The target is a nucleotidyltransferase domain-containing protein from Archaea.

Target sequence: MLKKYLKGRVKALRERPKLIKSILDSIVDTFGDHVTVIVFGGRGCAEKLYSSEPRDLDLLVITDLDEHSLTEKIIKIKPRTLPLDLIVVNVKSFNRRDPLTEKMLSKSIVVYDGLKIFGGS

Starting minibinder sequence: NEYKEYYRKKGRIIYRDHGGPGQIPFGASEDVFSDLITEFIDFLREIRDYDLLRKAERLQRKFLNGEEPFEELIMELNELLDEQAYQMLLAQ

Predicted complex (target, then binder):
Amino acid sequence: MLKKYLKGRVKALRERPKLIKSILDSIVDTFGDHVTVIVFGGRGCAEKLYSSEPRDLDLLVITDLDEHSLTEKIIKIKPRTLPLDLIVVNVKSFNRRDPLTEKMLSKSIVVYDGLKIFGGS
Amino acid sequence: NEYKEYYRKKGRIIYRDHGGPGQIPFGASEDVFSDLITEFIDFLREIRDYDLLRKAERLQRKFLNGEEPFEELIMELNELLDEQAYQMLLAQ
Repeated sequence: MLKKYLKGRVKALRERPKLIKSILDSIVDTFGDHVTVIVFGGRGCAEKLYSSEPRDLDLLVITDLDEHSLTEKIIKIKPRTLPLDLIVVNVKSFNRRDPLTEKMLSKSIVVYDGLKIFGGS
Repeated sequence: NEYKEYYRKKGRIIYRDHGGPGQIPFGASEDVFSDLITEFIDFLREIRDYDLLRKAERLQRKFLNGEEPFEELIMELNELLDEQAYQMLLAQ
């Protein structure tokens, strides 16, 4: 029993960088200019974005679409072996000057800025 | 992370933590958990990883004593198995 669980996890760890790139690319390709995609938390720097560690992908998606509908669509395309902490917020509710938000953004990567919130970088 | 905790309280953080090979689902039975933690402890003794062994024995004690909700015990076991799998990946 244990050996099967450990073998599967080692495979998942080895594949994790590819799975992260895949989900980020899929979100951008599917939703385009309707989303701004931000990785924050432990992977919020260039050295960690596509590494095998940390375990979780912390993802913020800002959108002009319905929050609930977009969340469900992202869950459906997520690789099953990729732990994901997903926050989806409507652009109307996003305040980049809020102190909590500024703190989060200070250690984050804007993967794609389809809404042009951050100047199109 | 304070930002995640704010949204977690609003029910907007989605955990897709277990599916596919090697993950223990939150619907796993207590018998599966008990067998797996026992097997893991035996394995850790065999390889002499005493730091991880101490953590696994503490987790088994929490389970036997009912100290935490079962879903939290599953999460903790998955975390310990992740630590071991990472060590195995590095050894390759």

Every structure and every effect on binding described here is computed rather than measured.

## Variant 1: Y15F and Y86F

Replacing the binder's Tyr15 (strand 2) and Tyr86 (helix 3) with phenylalanine is predicted to be neutral. Tyr15 only grazes the target, whereas Phe15 lies against target Ile75 and Lys78 and pairs its backbone with Leu86. Phe86 keeps target Glu53 but loses Leu13. Gain and loss may cancel, and the starting design remains the running best.

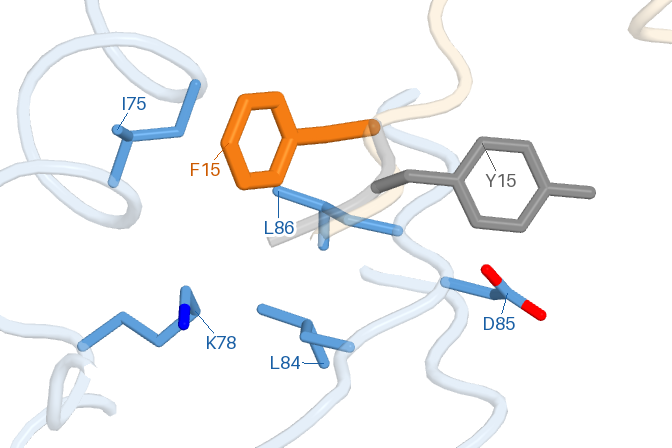
Y15F near target Ile75, Lys78 and Leu86, with the old side chain gray, the new one orange and target residues blue. Each close-up shows one of several predicted models, with close polar atoms joined by dashes; the description keeps to bonds found in a majority of the models.

## Variant 2: G19S

The loop replacement G19S leaves predicted binding essentially unchanged. Neither glycine nor serine makes lasting contact with the target, so the added hydroxyl apparently finds no partner there. Gly19 stays.

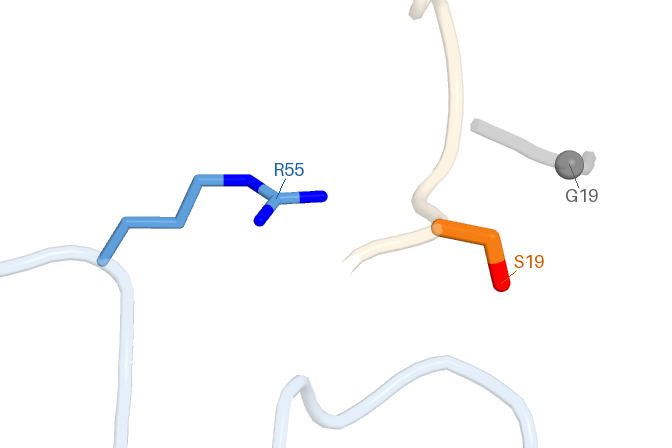
G19S near target Arg55, with the old binder superimposed on the new pose.

## Variant 3: K9E

With K9E in strand 1, predicted binding is stronger. Neither side chain touches the target consistently, so the charge reversal presumably acts indirectly. Binder Tyr6 gains hydrogen bonds to target His68 and Glu72 and rests against Thr71, while binder Glu2 and Tyr3 give up contacts, suggesting that the strand settles differently. This variant becomes the running best.

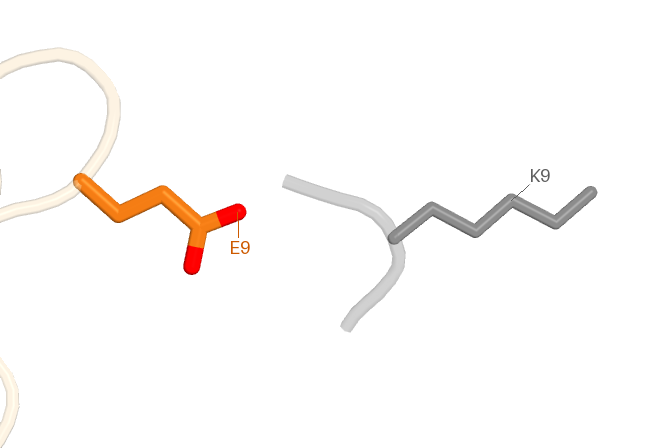
K9E, with the old binder superimposed on the new pose and no target residue close enough to show.

## Variant 4: D35E and F40L

Together, D35E and F40L in helix 1 are predicted to be neutral. The longer Glu35 reaches target Met1, which aspartate only brushes. Leu40 meets target Leu2 as phenylalanine does, so either hydrophobic side chain seems adequate. Neither replacement is carried forward.

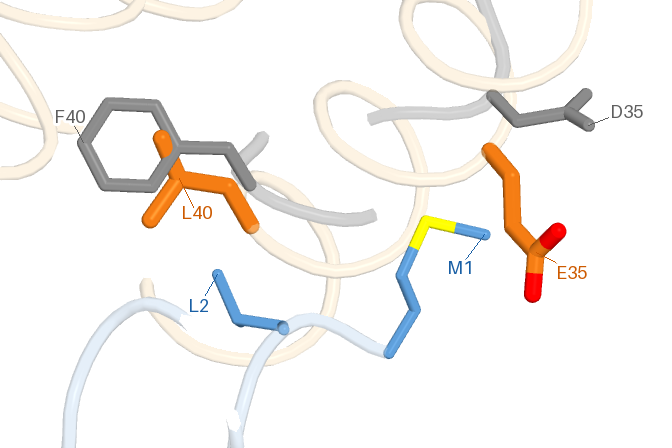
D35E and F40L beside target Met1 and Leu2.

## Variant 5: R12H and Q60R

Combining R12H in strand 2 with Q60R in helix 2 is predicted to be deleterious. In the running best, Arg12 stretches across target Ile87, Val89 and Leu100 to form a salt bridge with Asp98. The shorter histidine retains only Val89, adding a hydrogen bond to target Glu67, and binder Tyr6 loses its new contacts. Position 60 stays clear of the target, making the loss of Arg12 the likelier cause. The pair is discarded.

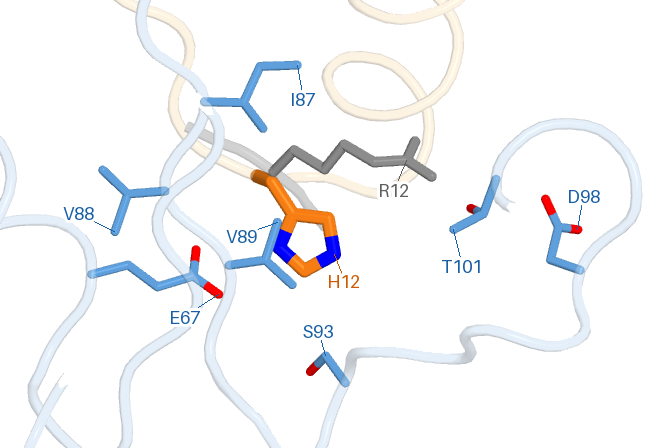
R12H among target Glu67, Ile87, Val89 and Asp98.

## Variant 6: R16A and M88A

The variant with R16A in strand 2 and M88A in helix 3 is predicted to bind far worse. Arg16 lies against target Asp85, and Met88 covers target Leu6 and Val10. Alanine is too short to maintain either contact, and binder Tyr6 again loses its hold. Either truncation could be responsible, and neither is kept.

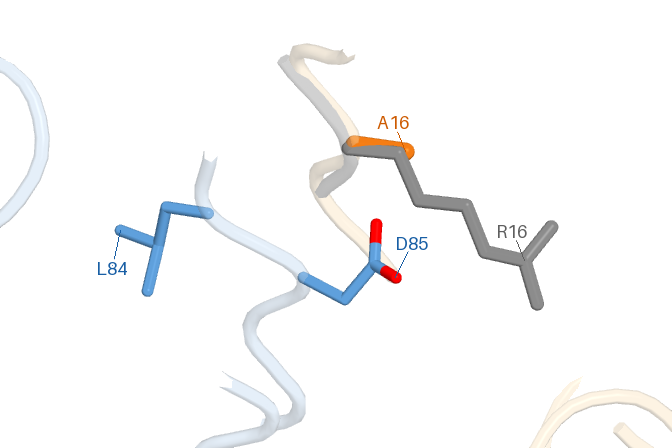
R16A next to target Leu84 and Asp85.

## Variant 7: R12S and Y15W

Predicted binding is weaker with R12S and Y15W, both in strand 2. Trp15 reproduces the contacts Tyr15 now makes with target Ile75, Lys78, Leu84 and Leu86. Ser12, however, touches only target Val89 and cannot replace the salt bridge to Asp98, and binder Tyr6 disengages. As in variant 5, arginine's length and charge seem to be missed, although neither variant isolates it. The running best stands.

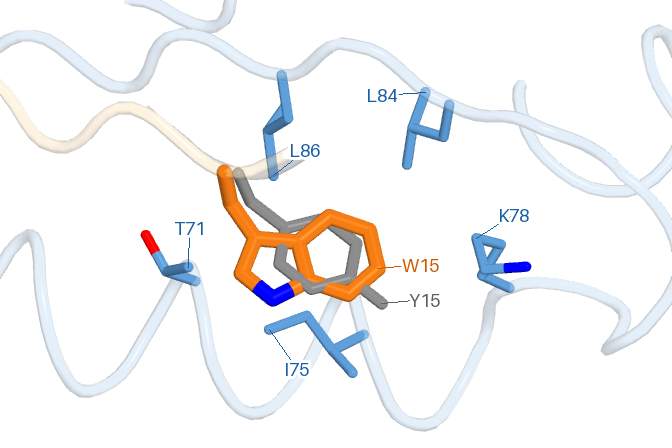
Y15W near target Ile75, Lys78, Leu84 and Leu86.

## Variant 8: V32H and N78Q

V32H in helix 1 and N78Q in helix 3 are jointly predicted to be beneficial. Valine scarcely reaches target Met1, whereas the larger, polar histidine contacts Met1 and Tyr5 and hydrogen-bonds to the latter. Gln78 preserves asparagine's hydrogen bonds to target Arg9 and also nestles against it. Binder Pro25 joins the contacts with target Tyr5. Fuller coverage of this target helix may explain the gain, and both replacements enter the running best.

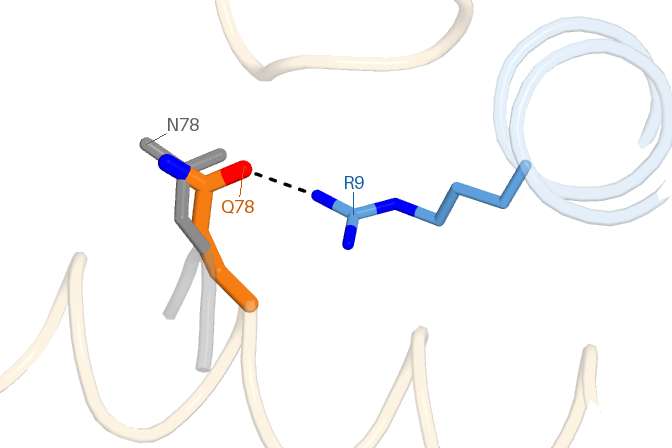
N78Q beside target Arg9.

## Variant 9: H32Y and Q78N

With H32Y in helix 1 and the reversion Q78N in helix 3, predicted binding is much weaker. Tyr32 makes the same contacts as histidine, while Asn78 keeps its hydrogen bonds to target Arg9 but fits less closely. Binder Pro25, Leu81 and Tyr86 lose target Tyr5, Leu6 and Leu13, respectively. The fit along the helix may loosen, though the replaced residues' own contacts hardly explain so large an effect. His32 and Gln78 stay.

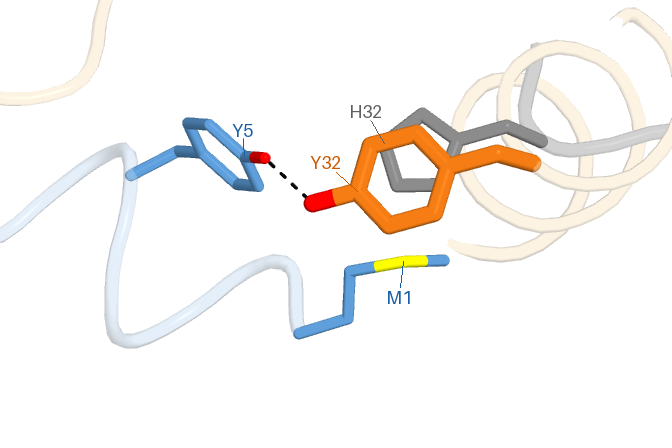
H32Y beside target Met1 and Tyr5.

## Variant 10: I13S and I14T

The strand 2 replacements I13S and I14T are predicted to be strongly deleterious. Ile13 sits against target Glu67, His68 and Thr71, and Ile14 against target Ile87. Ser13 keeps the backbone pairing with target Val88 and adds hydrogen bonds to His68 and Thr71, but Thr14 largely loses Ile87, and binder Tyr6 leaves target Thr71 and Glu72. New hydrogen bonds apparently cannot compensate for lost nonpolar bulk, and both isoleucines are retained.

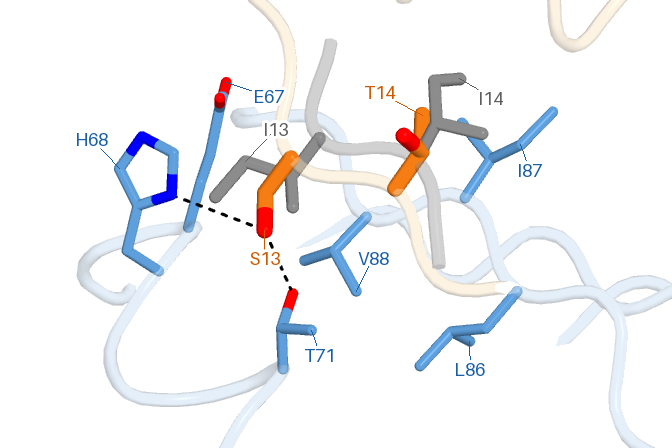
I13S and I14T among target Glu67, His68, Thr71, Ile87 and Val88.

## Variant 11: G19N and L81I

The variant carrying G19N in the loop and L81I in helix 3 is predicted to bind better. Asn19 skims target residues 80 to 83, where glycine approaches only Pro83. Ile81 keeps target Leu6 and trades Arg9 for Leu2, a good match for a hydrophobic side chain. Binder His18 gains a hydrogen bond to target Asp85, although the backbones of binder Gly22 and Gln78 lose theirs to Arg9. The benefit cannot be assigned to either replacement, and both join the running best.

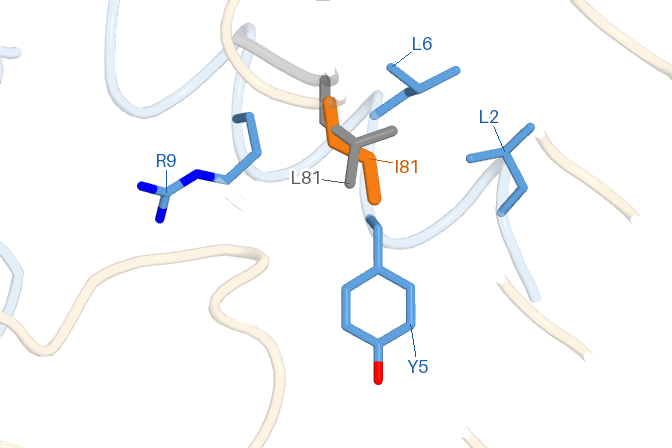
L81I among target Leu2, Tyr5, Leu6 and Arg9.

## Variant 12: I13T and P21G

Predicted binding becomes far weaker with I13T in strand 2 and P21G in the following loop. Thr13 retains target Thr71 but loses Glu67, His68 and the backbone pairing with Val88. Gly21 keeps its backbone hydrogen bond to target Arg9 but lacks the ring that fits against Gly8, Ala12 and Thr81. Binder Tyr6 also loses contacts. Reduced packing and a floppier loop may both contribute, and the variant is dropped.

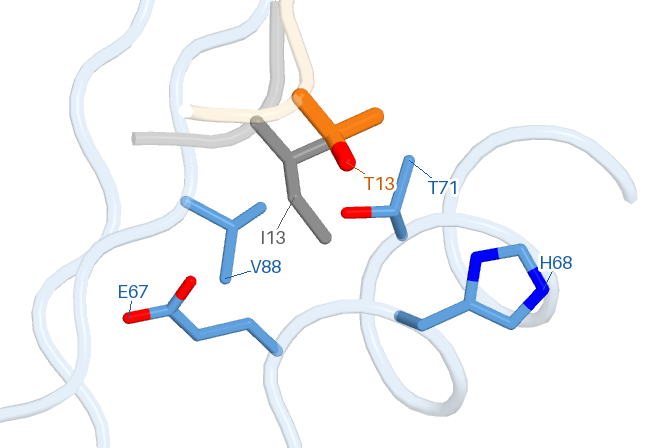
I13T near target Glu67, His68, Thr71 and Val88.

## Variant 13: Y6R and I81M

Y6R in strand 1 with I81M in helix 3 is predicted to bind much worse. Tyr6 lies against target Thr71, Glu72 and Ile75 and hydrogen-bonds to His68 and Glu72. Arginine abandons this site for target Leu100, and binder Arg8 and Arg12 lose their salt bridges. Met81 still meets target Leu6, exchanging Leu2 for Tyr5 and Arg9. Losing the aromatic anchor is the more plausible cause, though unproven. Neither replacement is kept.

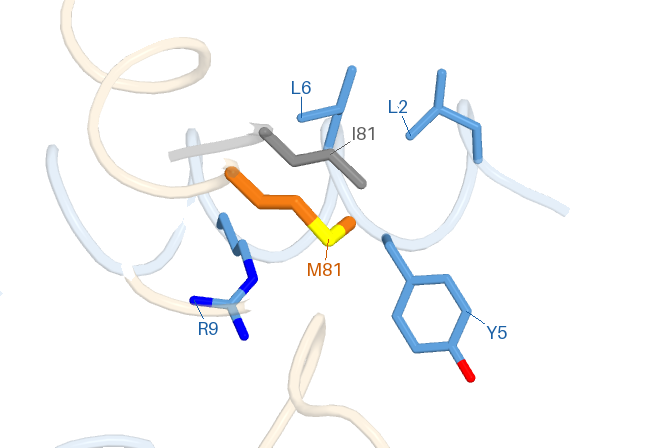
I81M among target Leu2, Tyr5, Leu6 and Arg9.

## Variant 14: Q23R and F40L

Pairing Q23R in the loop with F40L in helix 1 is predicted to be beneficial. Gln23 makes only glancing contacts, and Arg23 brings a positive charge near target Arg9, normally unfavorable. Leu40 preserves the contact with target Leu2, as in the neutral variant 4. These local contacts do not explain the gain. Elsewhere, binder Asp82 and Tyr86 reach target Pro54 and Tyr86 adds Ser52, while binder His18, Gln78 and Ile81 each lose a contact. This variant becomes the running best.

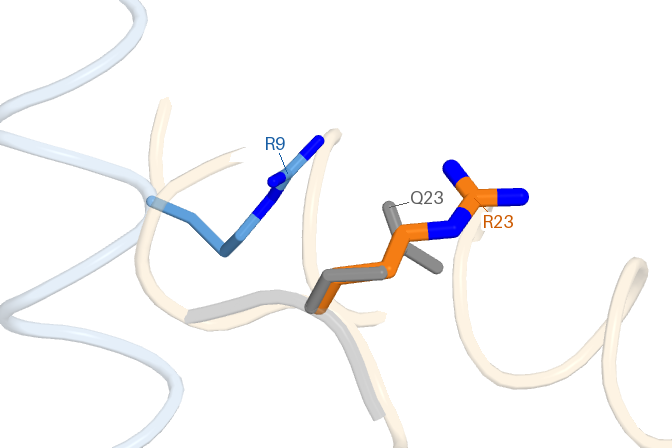
Q23R beside target Arg9.

## Variant 15: R8L and E39P

With R8L in strand 1 and E39P in helix 1, predicted binding is weaker. Leu8 touches target His68 but cannot replace arginine's salt bridge to Glu67. Pro39 still contacts target Leu2 but loses Met1 and glutamate's hydrogen bond to the Leu2 backbone. Proline may also distort the helix, since binder His32 and Phe43 lose packing contacts. The pair is set aside.

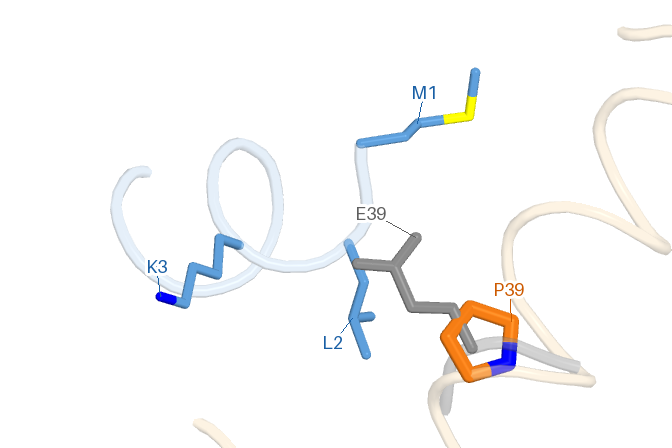
E39P near target Met1, Leu2 and Lys3.

## Variant 16: G22A and I24A

The loop replacements G22A and I24A are predicted to be highly deleterious. Gly22 lightly touches target Tyr5, Gly8 and Arg9, whereas alanine makes no lasting contact, perhaps because it restricts the backbone. Ala24 is too small to cover target Tyr5 as isoleucine does. Binder Tyr6 again loses contacts, and the running best is unchanged.

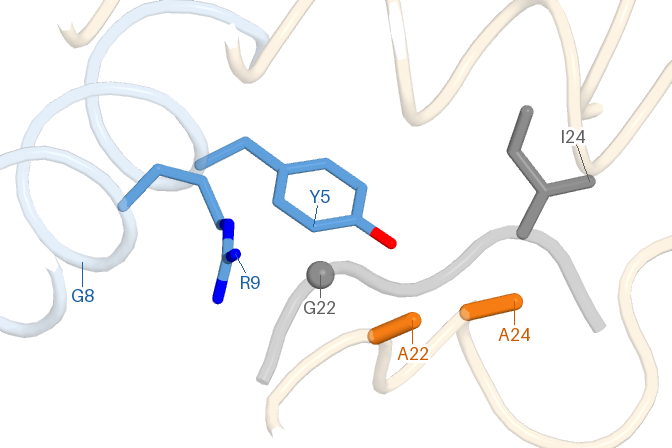
G22A and I24A near target Tyr5, Gly8 and Arg9.

## What the target favors

The best design is variant 14, which carries K9E, G19N, Q23R, V32H, F40L, N78Q and L81I. It is predicted to bind far better than the starting design, with a confidently modelled interface.

Final sequence: NEYKEYYREKGRIIYRDHNGPGRIPFGASEDHFSDLITELIDFLREIRDYDLLRKAERLQRKFLNGEEPFEELIMELQELIDEQAYQMLLAQ

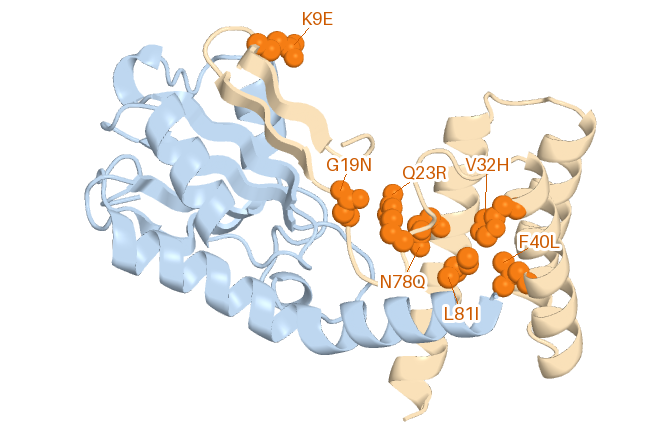
The final complex, with the target pale blue, the binder pale orange and side chains that differ from the start as orange spheres.

The predictions favor a binder that holds two surfaces, although most evidence for individual positions comes from paired replacements. On the first, binder residues 13, 15 and 17 pair their backbones with target Val88, Leu86 and Leu84. This surface suits isoleucines at binder positions 13 and 14, an aromatic ring at 15 and tyrosine at 6. Around them, binder Arg8, Arg12 and Asp17 complement target Glu67, Asp98 and Lys78.

The second surface is the target's N-terminal helix. It favors hydrophobic side chains at binder positions 21, 24, 36, 40, 43, 81, 88 and 89, with His32, Glu39 and Asp82 supplying polar contacts to target Tyr5, the Leu2 backbone and Arg9.

The predictions argue against shrinking the nonpolar contact residues or making them polar, removing the salt-bridging arginines, putting proline at 39, and disturbing the loop's Pro21 and Gly22. They also discourage changes that pull binder Tyr6 away from target Thr71 and Glu72, a shift seen in most variants predicted to bind worse.